# Mutating a nanobody against a DUF1905 protein

The target is a DUF1905 domain-containing protein from Actinomycetes.

Target sequence: MSERPTYEFDAPLWRWDARKADSWVFASLPTDVADDVLEVAGGVTRGFGSVRVEVTLGGSVWRTSVFPDDEARTFVLPLKKAVRRAESVDVGDTVRLRLELVDVDLGG

Starting nanobody, numbered sequentially along the chain: QLQLVESGGGLVQAGGSMRLSCAASRNTIDYIIGWHRQAPGKQRELVAKIFVGSTYYADSVKGRFTISRDNTKNTVYLQMNSLKVEDTAVYYCAALDLEPGEFYWGQGTQVTVSS

Every structure and outcome here reflects how a structure prediction model sees the interface, and none comes from an experiment.

1. The first variant changes Ser54 to Leu in the nanobody's CDR2, and the mutation is predicted to be harmful. Serine rests against the target's Trp16, while leucine keeps that contact and also reaches target Phe26 and Phe67. A greasy side chain among aromatic rings looks like a good match, so the contacts do not explain the loss. The starting design remains the template, the best design so far and the base for the next variant.

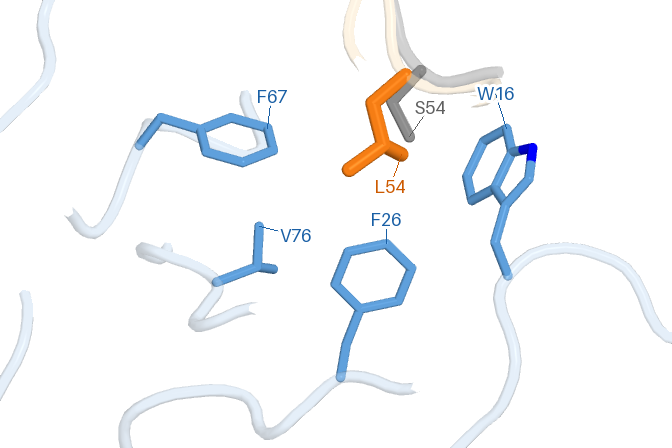
Ser54 to Leu near target Trp16, Phe26 and Phe67, with the old binder laid onto the new pose, the old side chain in gray, the new one in orange and target residues in blue. In every panel, a dashed line is a polar contact in that particular model; the description keeps to bonds found in a majority of the models.

2. Changing Leu98 to His in CDR3 is disfavored by the calculation. Leucine sits against target Trp24, Phe67 and Pro78, and its backbone hydrogen-bonds to target Thr64. The histidine cannot be placed reliably, so its contacts are unknown, but a polar ring may be a poor fit for this hydrophobic patch.

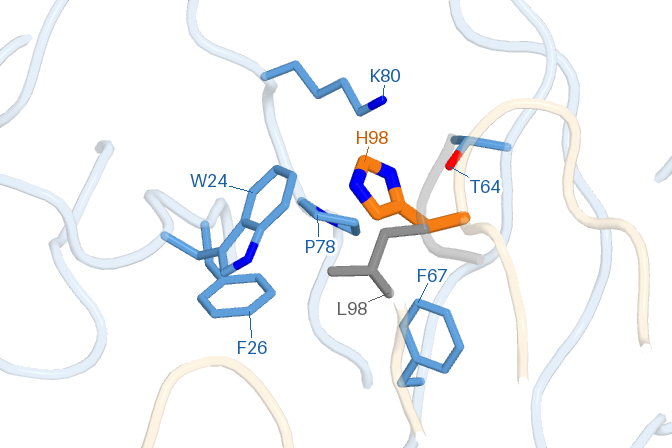
Leu98 to His, shown with target Trp24, Thr64, Phe67 and Pro78.

3. Ile33 to Val in CDR1 and Tyr56 to Thr in CDR2 are together predicted to be neutral. Before and after, position 33 only grazes target Phe48, and position 56 only grazes target Asp70. With so little contact at stake, smaller side chains probably have little to lose. The template stays as it is.

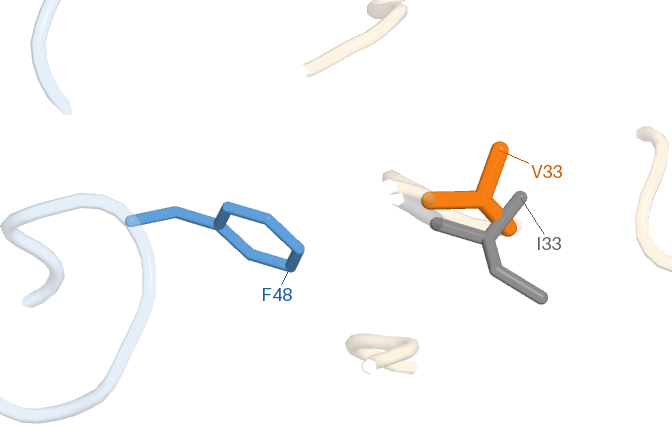
Ile33 to Val beside target Phe48.

4. With Ala95 to Val and Leu98 to Val, both in CDR3, the modelled interaction gets weaker. Position 95 stays at the fringe of target Phe48, Val98 keeps all of leucine's partners, and the binder's Leu96 gains a contact with target Phe67. The shorter valine may fill the space at 98 less snugly, but the cost could come from either mutation.

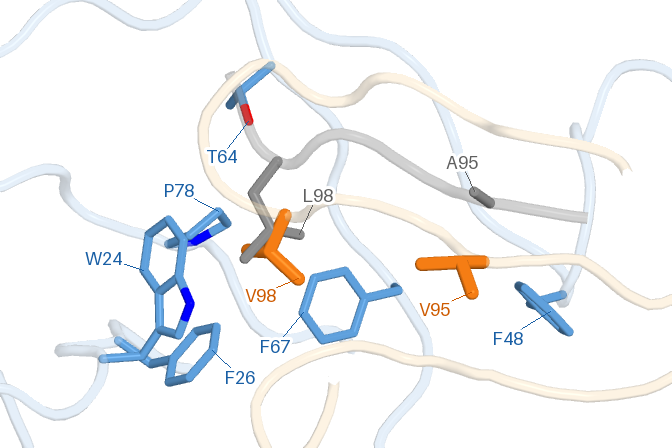
Leu98 to Val and Ala95 to Val, with target Trp24, Phe48, Phe67 and Pro78.

5. Phe103 to Asp, in CDR3, is predicted to stabilize the complex greatly. Phenylalanine lies against Gly47 and Phe48 in a target loop. Aspartate instead leans on that loop's Arg46, forms a salt bridge with it and hydrogen-bonds to the Gly47 backbone, while the binder's Leu96 picks up target Phe67. A carboxylate probably suits this spot because it can satisfy a positive side chain and a backbone amide at once. This variant becomes the template.

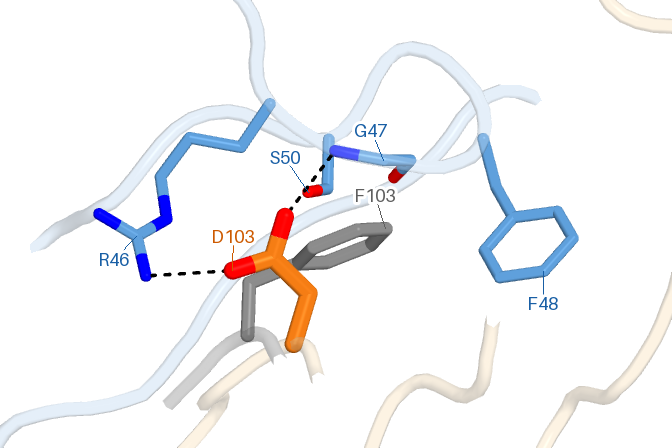
Phe103 to Asp alongside target Arg46, Gly47 and Phe48.

6. In CDR1, Ile32 to Gln is predicted to be strongly deleterious. Both side chains touch target Phe48 and Phe67, but glutamine brings a polar amide to those rings, where it may give up water without finding a good partner. Some contacts appear elsewhere, including binder Phe51 against target Phe67, while the hydrogen bonds from binder His36 and Gly101 to the target disappear.

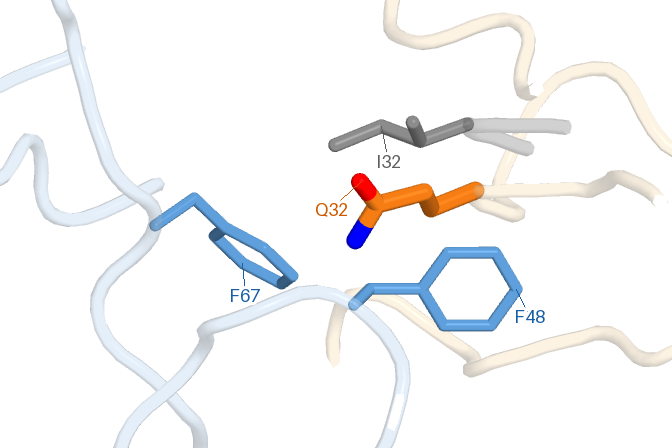
Ile32 to Gln next to target Phe48 and Phe67.

7. The calculation disfavors Gly101 to Phe in CDR3. Glycine's backbone hydrogen-bonds to Ser65 on a target strand. Phenylalanine spreads over target Ser50, Thr64, Ser65 and Phe67, but that bond is lost, as is the one from the binder's Leu98 backbone to Thr64. The ring seems to add surface contact at the price of the loop's close backbone fit.

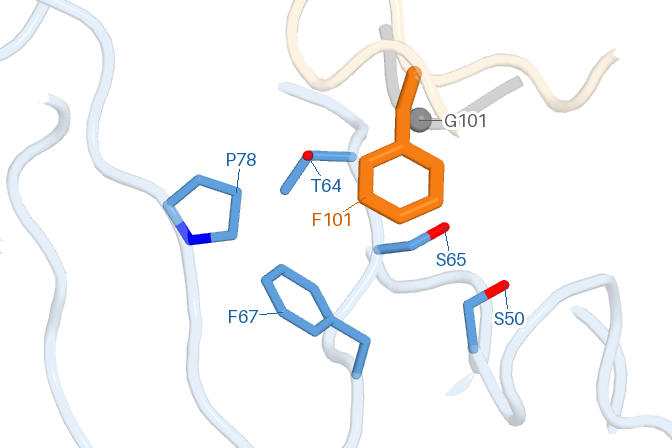
Gly101 to Phe, with target Ser50, Thr64, Ser65 and Phe67.

8. When CDR3 is changed from Asp103 to Asn, the modelled interaction gets much weaker. Asparagine keeps the hydrogen bond to the backbone of target Gly47 but loses both the salt bridge and the packing with target Arg46. The two side chains are almost the same shape, so this comparison points to the negative charge as the feature that matters.

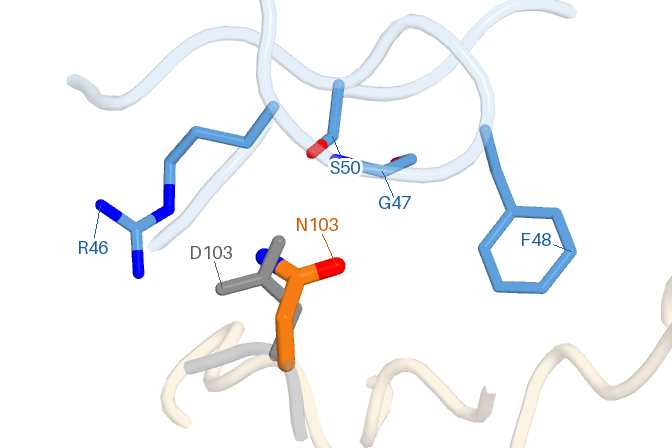
Asp103 to Asn near target Arg46 and Gly47.

9. Ile32 to Leu in CDR1 is predicted to be harmless, with no clear gain, and is not carried forward. Leucine meets target Phe48 and Phe67 just as isoleucine does, and binder Glu102 gains a salt bridge to target Arg52. Set beside the glutamine variant, this suggests that hydrophobic character matters more at position 32 than where the side chain branches.

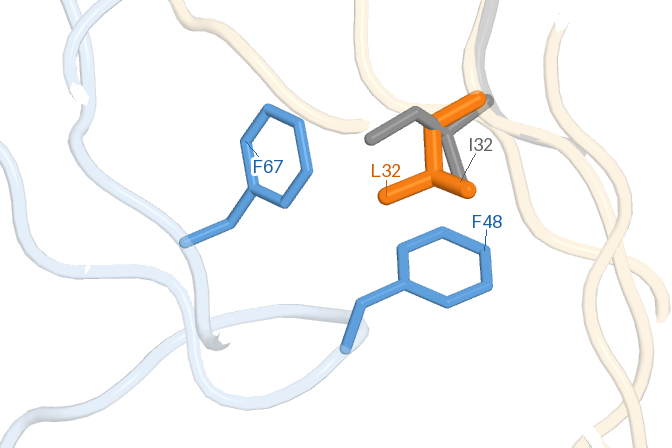
Ile32 to Leu beside target Phe48 and Phe67.

10. Mutating Glu99 to Ile in CDR3 leaves the modelled interaction about the same. Isoleucine still touches target Trp24 and Lys80 but cannot make glutamate's salt bridge to the lysine. Either that charge pair is worth little, or its loss is offset, perhaps by the bridge that appears between binder Glu102 and target Arg52. The template is unchanged.

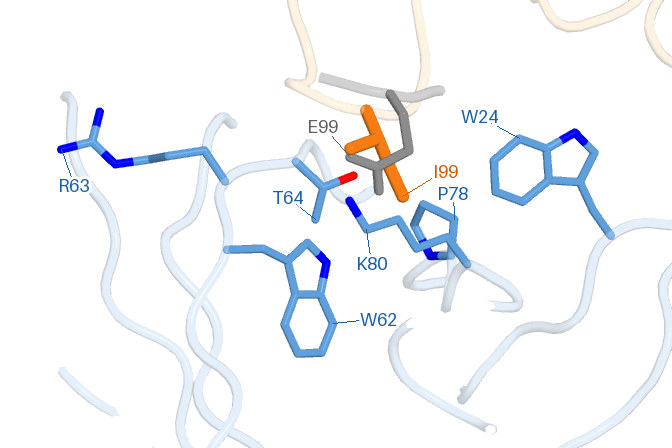
Glu99 to Ile, with target Trp24, Pro78 and Lys80.

11. Val52 to Gly in CDR2, paired with Glu99 to Gln in CDR3, is favored by the calculation. Position 52 trades side-chain packing against target Trp16 for a backbone hydrogen bond to it. Gln99 stays against target Lys80 without the salt bridge and hydrogen-bonds to the backbone of target Arg63, while binder Asp30 settles against target Trp24. Either mutation could be responsible, and both go into the template.

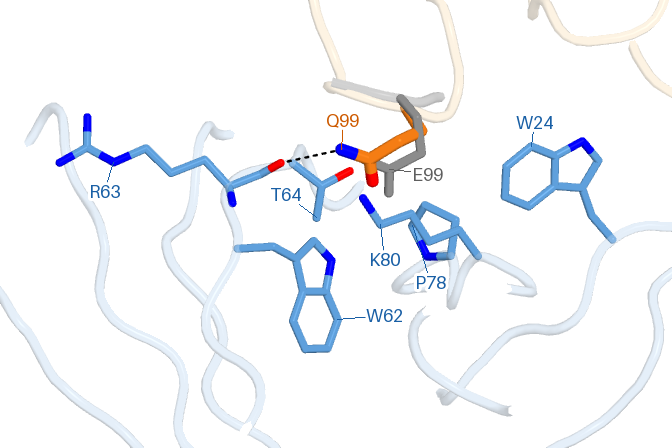
Glu99 to Gln near target Trp24, Arg63 and Lys80.

12. Leu98 to Ile, in CDR3, is predicted to be neutral. Isoleucine preserves the contacts with target Trp24, Phe67 and Pro78 and the backbone bond to target Thr64. Next door, binder Gln99 gains a contact with Trp24 and a hydrogen bond to Thr64, to no evident benefit. The patch appears to accept either aliphatic isomer, and the template keeps leucine.

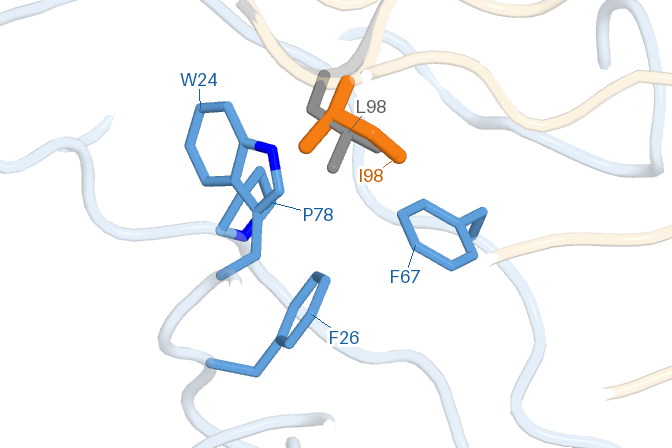
Leu98 to Ile among target Trp24, Phe26, Phe67 and Pro78.

13. Combining Ile32 to Phe in CDR1 with Ala94 to Phe in CDR3 is predicted to destabilize the complex severely. Both original residues touch target Phe48, and Ile32 also reaches target Phe67. The prediction gives no dependable position for either new ring. Crowding around Phe48 is a plausible cause, though there are no contacts to confirm it or to single out one mutation.

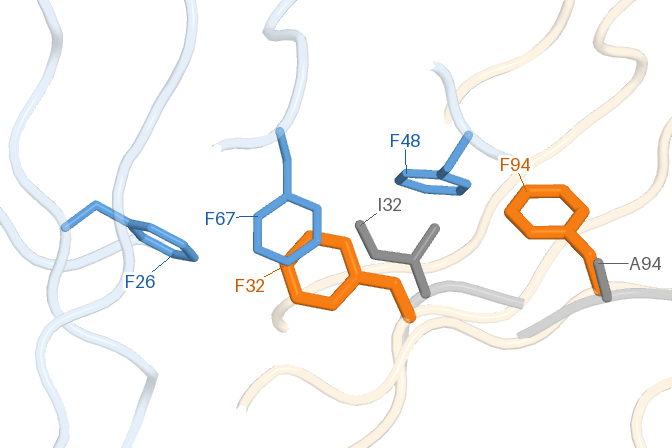
Ile32 to Phe and Ala94 to Phe, with target Phe26, Phe48 and Phe67.

14. Gly101 to Leu in CDR3 is predicted to be very harmful. Leucine touches target Arg52, Thr64 and Ser65 but forfeits glycine's backbone hydrogen bond to Ser65. The binder's Leu96 also loses target Ser50 and Phe67, and its framework His36 loses target Gly47. As with phenylalanine, a side chain here seems to disturb the fit well beyond its own position.

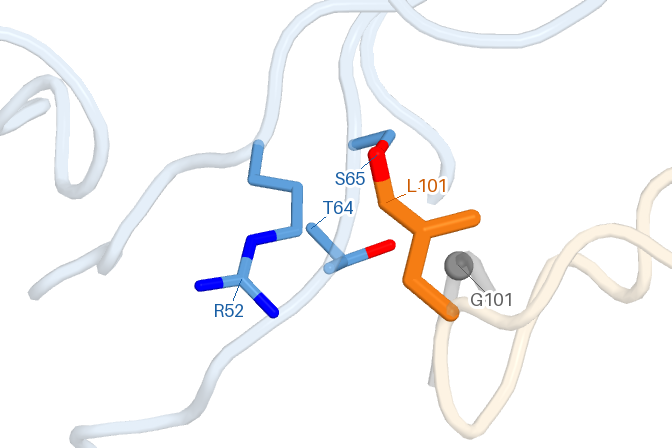
Gly101 to Leu beside target Arg52, Thr64 and Ser65.

15. The calculation strongly disfavors Tyr56 to Lys in CDR2 together with Gly101 to Ile in CDR3. Lysine keeps tyrosine's contact with target Asp70 and adds a salt bridge. Isoleucine lies on target Thr64 and Ser65 without glycine's backbone bond, and hydrogen bonds to target Trp16 and Trp24 vanish too. The earlier variants make position 101 the likelier culprit, although the lysine's own effect is unknown.

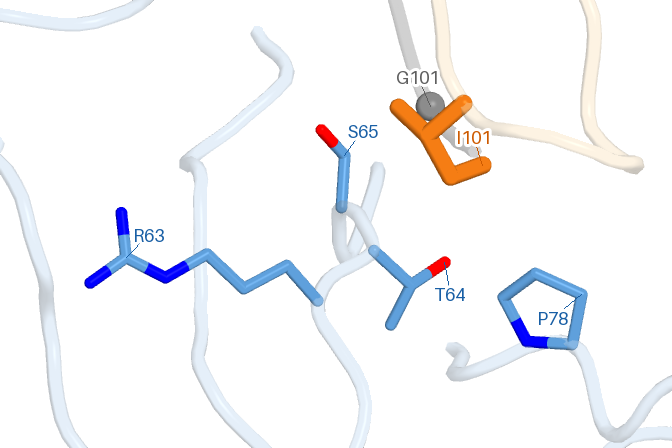
Gly101 to Ile near target Thr64 and Ser65.

16. Two CDR3 mutations, Gln99 to Ile and Asp103 to Asn, make the modelled interaction far weaker. Ile99 gives up the hydrogen bond to target Arg63 and rests on target Trp24, Pro78 and Lys80. Asn103 still touches target Arg46 and bonds to the target's Gly47 backbone, but the salt bridge is gone. Since asparagine alone is so costly in variant 8, the missing charge probably explains much of this result.

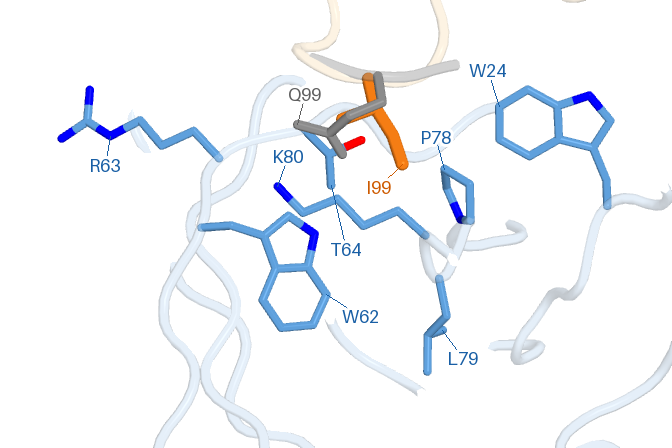
Gln99 to Ile, with target Trp24, Arg63, Pro78 and Lys80.

17. Pro100 to Thr in CDR3 is predicted to be beneficial. Both residues merely skim the target strand around Arg63 and Thr64. Binder Gln99 shifts from target Arg63 and Lys80 to Trp24, and binder Glu102 loses a salt bridge to target Arg46. These contacts offer no clear reason for the gain, though removing proline's rigid ring may let the loop relax. The mutation joins the template.

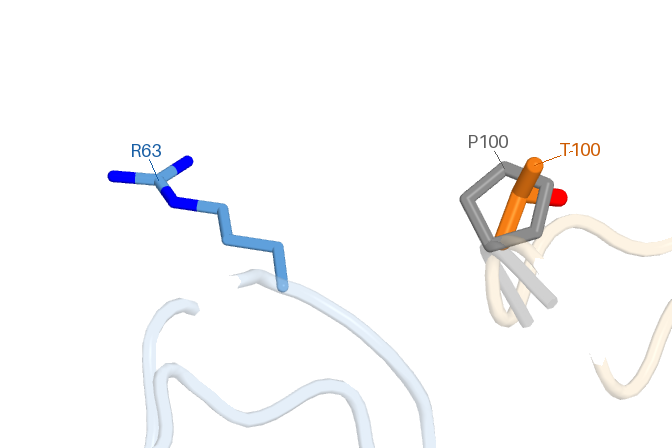
Pro100 to Thr beside target Arg63.

18. Ala94 to Ile with Asp103 to Leu, both in CDR3, is predicted to be deleterious. Ile94 touches target Phe48 as alanine does. Leu103 covers target Arg46, Gly47 and Phe48 but makes neither of aspartate's polar bonds. Binder His36 loses its hydrogen bond to the Phe48 backbone, and binder Leu96 loses target Ser50 and Phe67. The lost charge is again a likely cause, but extra bulk at 94 may contribute.

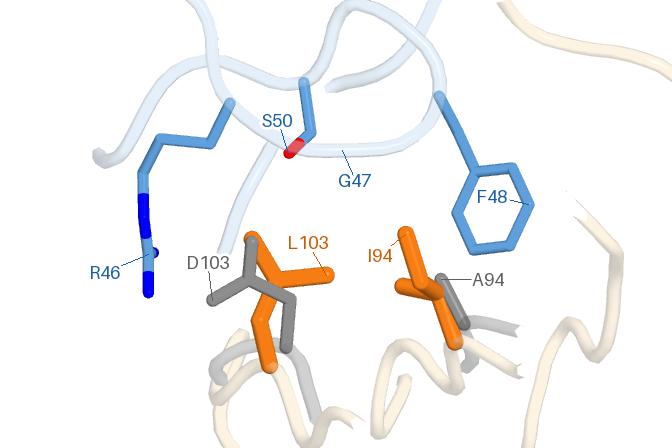
Asp103 to Leu and Ala94 to Ile, with target Arg46, Gly47 and Phe48.

The best design overall is variant 17, which carries Val52 to Gly, Glu99 to Gln, Pro100 to Thr and Phe103 to Asp. The calculation favors it over the start by a wide margin and models its interface with confidence.

Final sequence: QLQLVESGGGLVQAGGSMRLSCAASRNTIDYIIGWHRQAPGKQRELVAKIFGGSTYYADSVKGRFTISRDNTKNTVYLQMNSLKVEDTAVYYCAALDLQTGEDYWGQGTQVTVSS

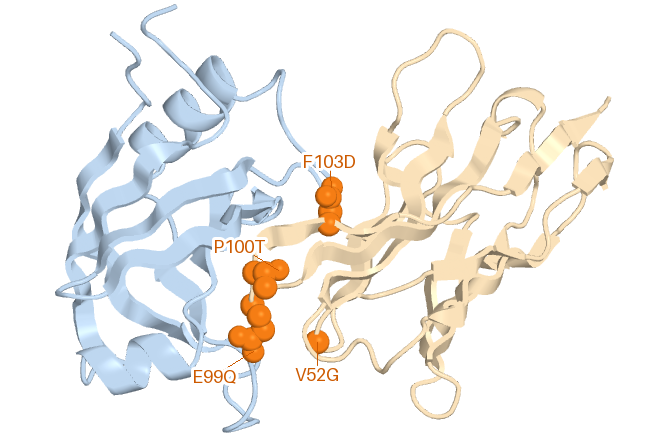
The whole final complex, with the target in pale blue, the binder in pale orange and the side chains that differ from the start as orange spheres.

Against this target, the predictions favor a binder that covers the aromatic surface without overfilling it. Target Phe48 is surrounded by binder Ile32, His36, Leu46, Lys49, Ala94 and Leu96. Binder Phe51 meets target Trp16, Trp24 and Phe26, and binder Leu98 meets target Trp24, Phe67 and Pro78. Leucine and isoleucine serve about equally at binder positions 32 and 98, whereas glutamine at 32 and histidine at 98 are disfavored.

The clearest preferences lie in CDR3: a negatively charged aspartate at 103 to pair with target Arg46, and glycine at 101, whose backbone bonds to target Ser65. Threonine is favored over proline at 100. Position 99 appears not to need a charge, and glutamine there is favored in combination with glycine at 52.

The predictions argue against removing the charge at 103, putting a bulky side chain at 101, using leucine at 54, or placing phenylalanines at both 32 and 94. Touching more of the target does not by itself strengthen the modelled interaction, especially when a backbone hydrogen bond is lost in exchange.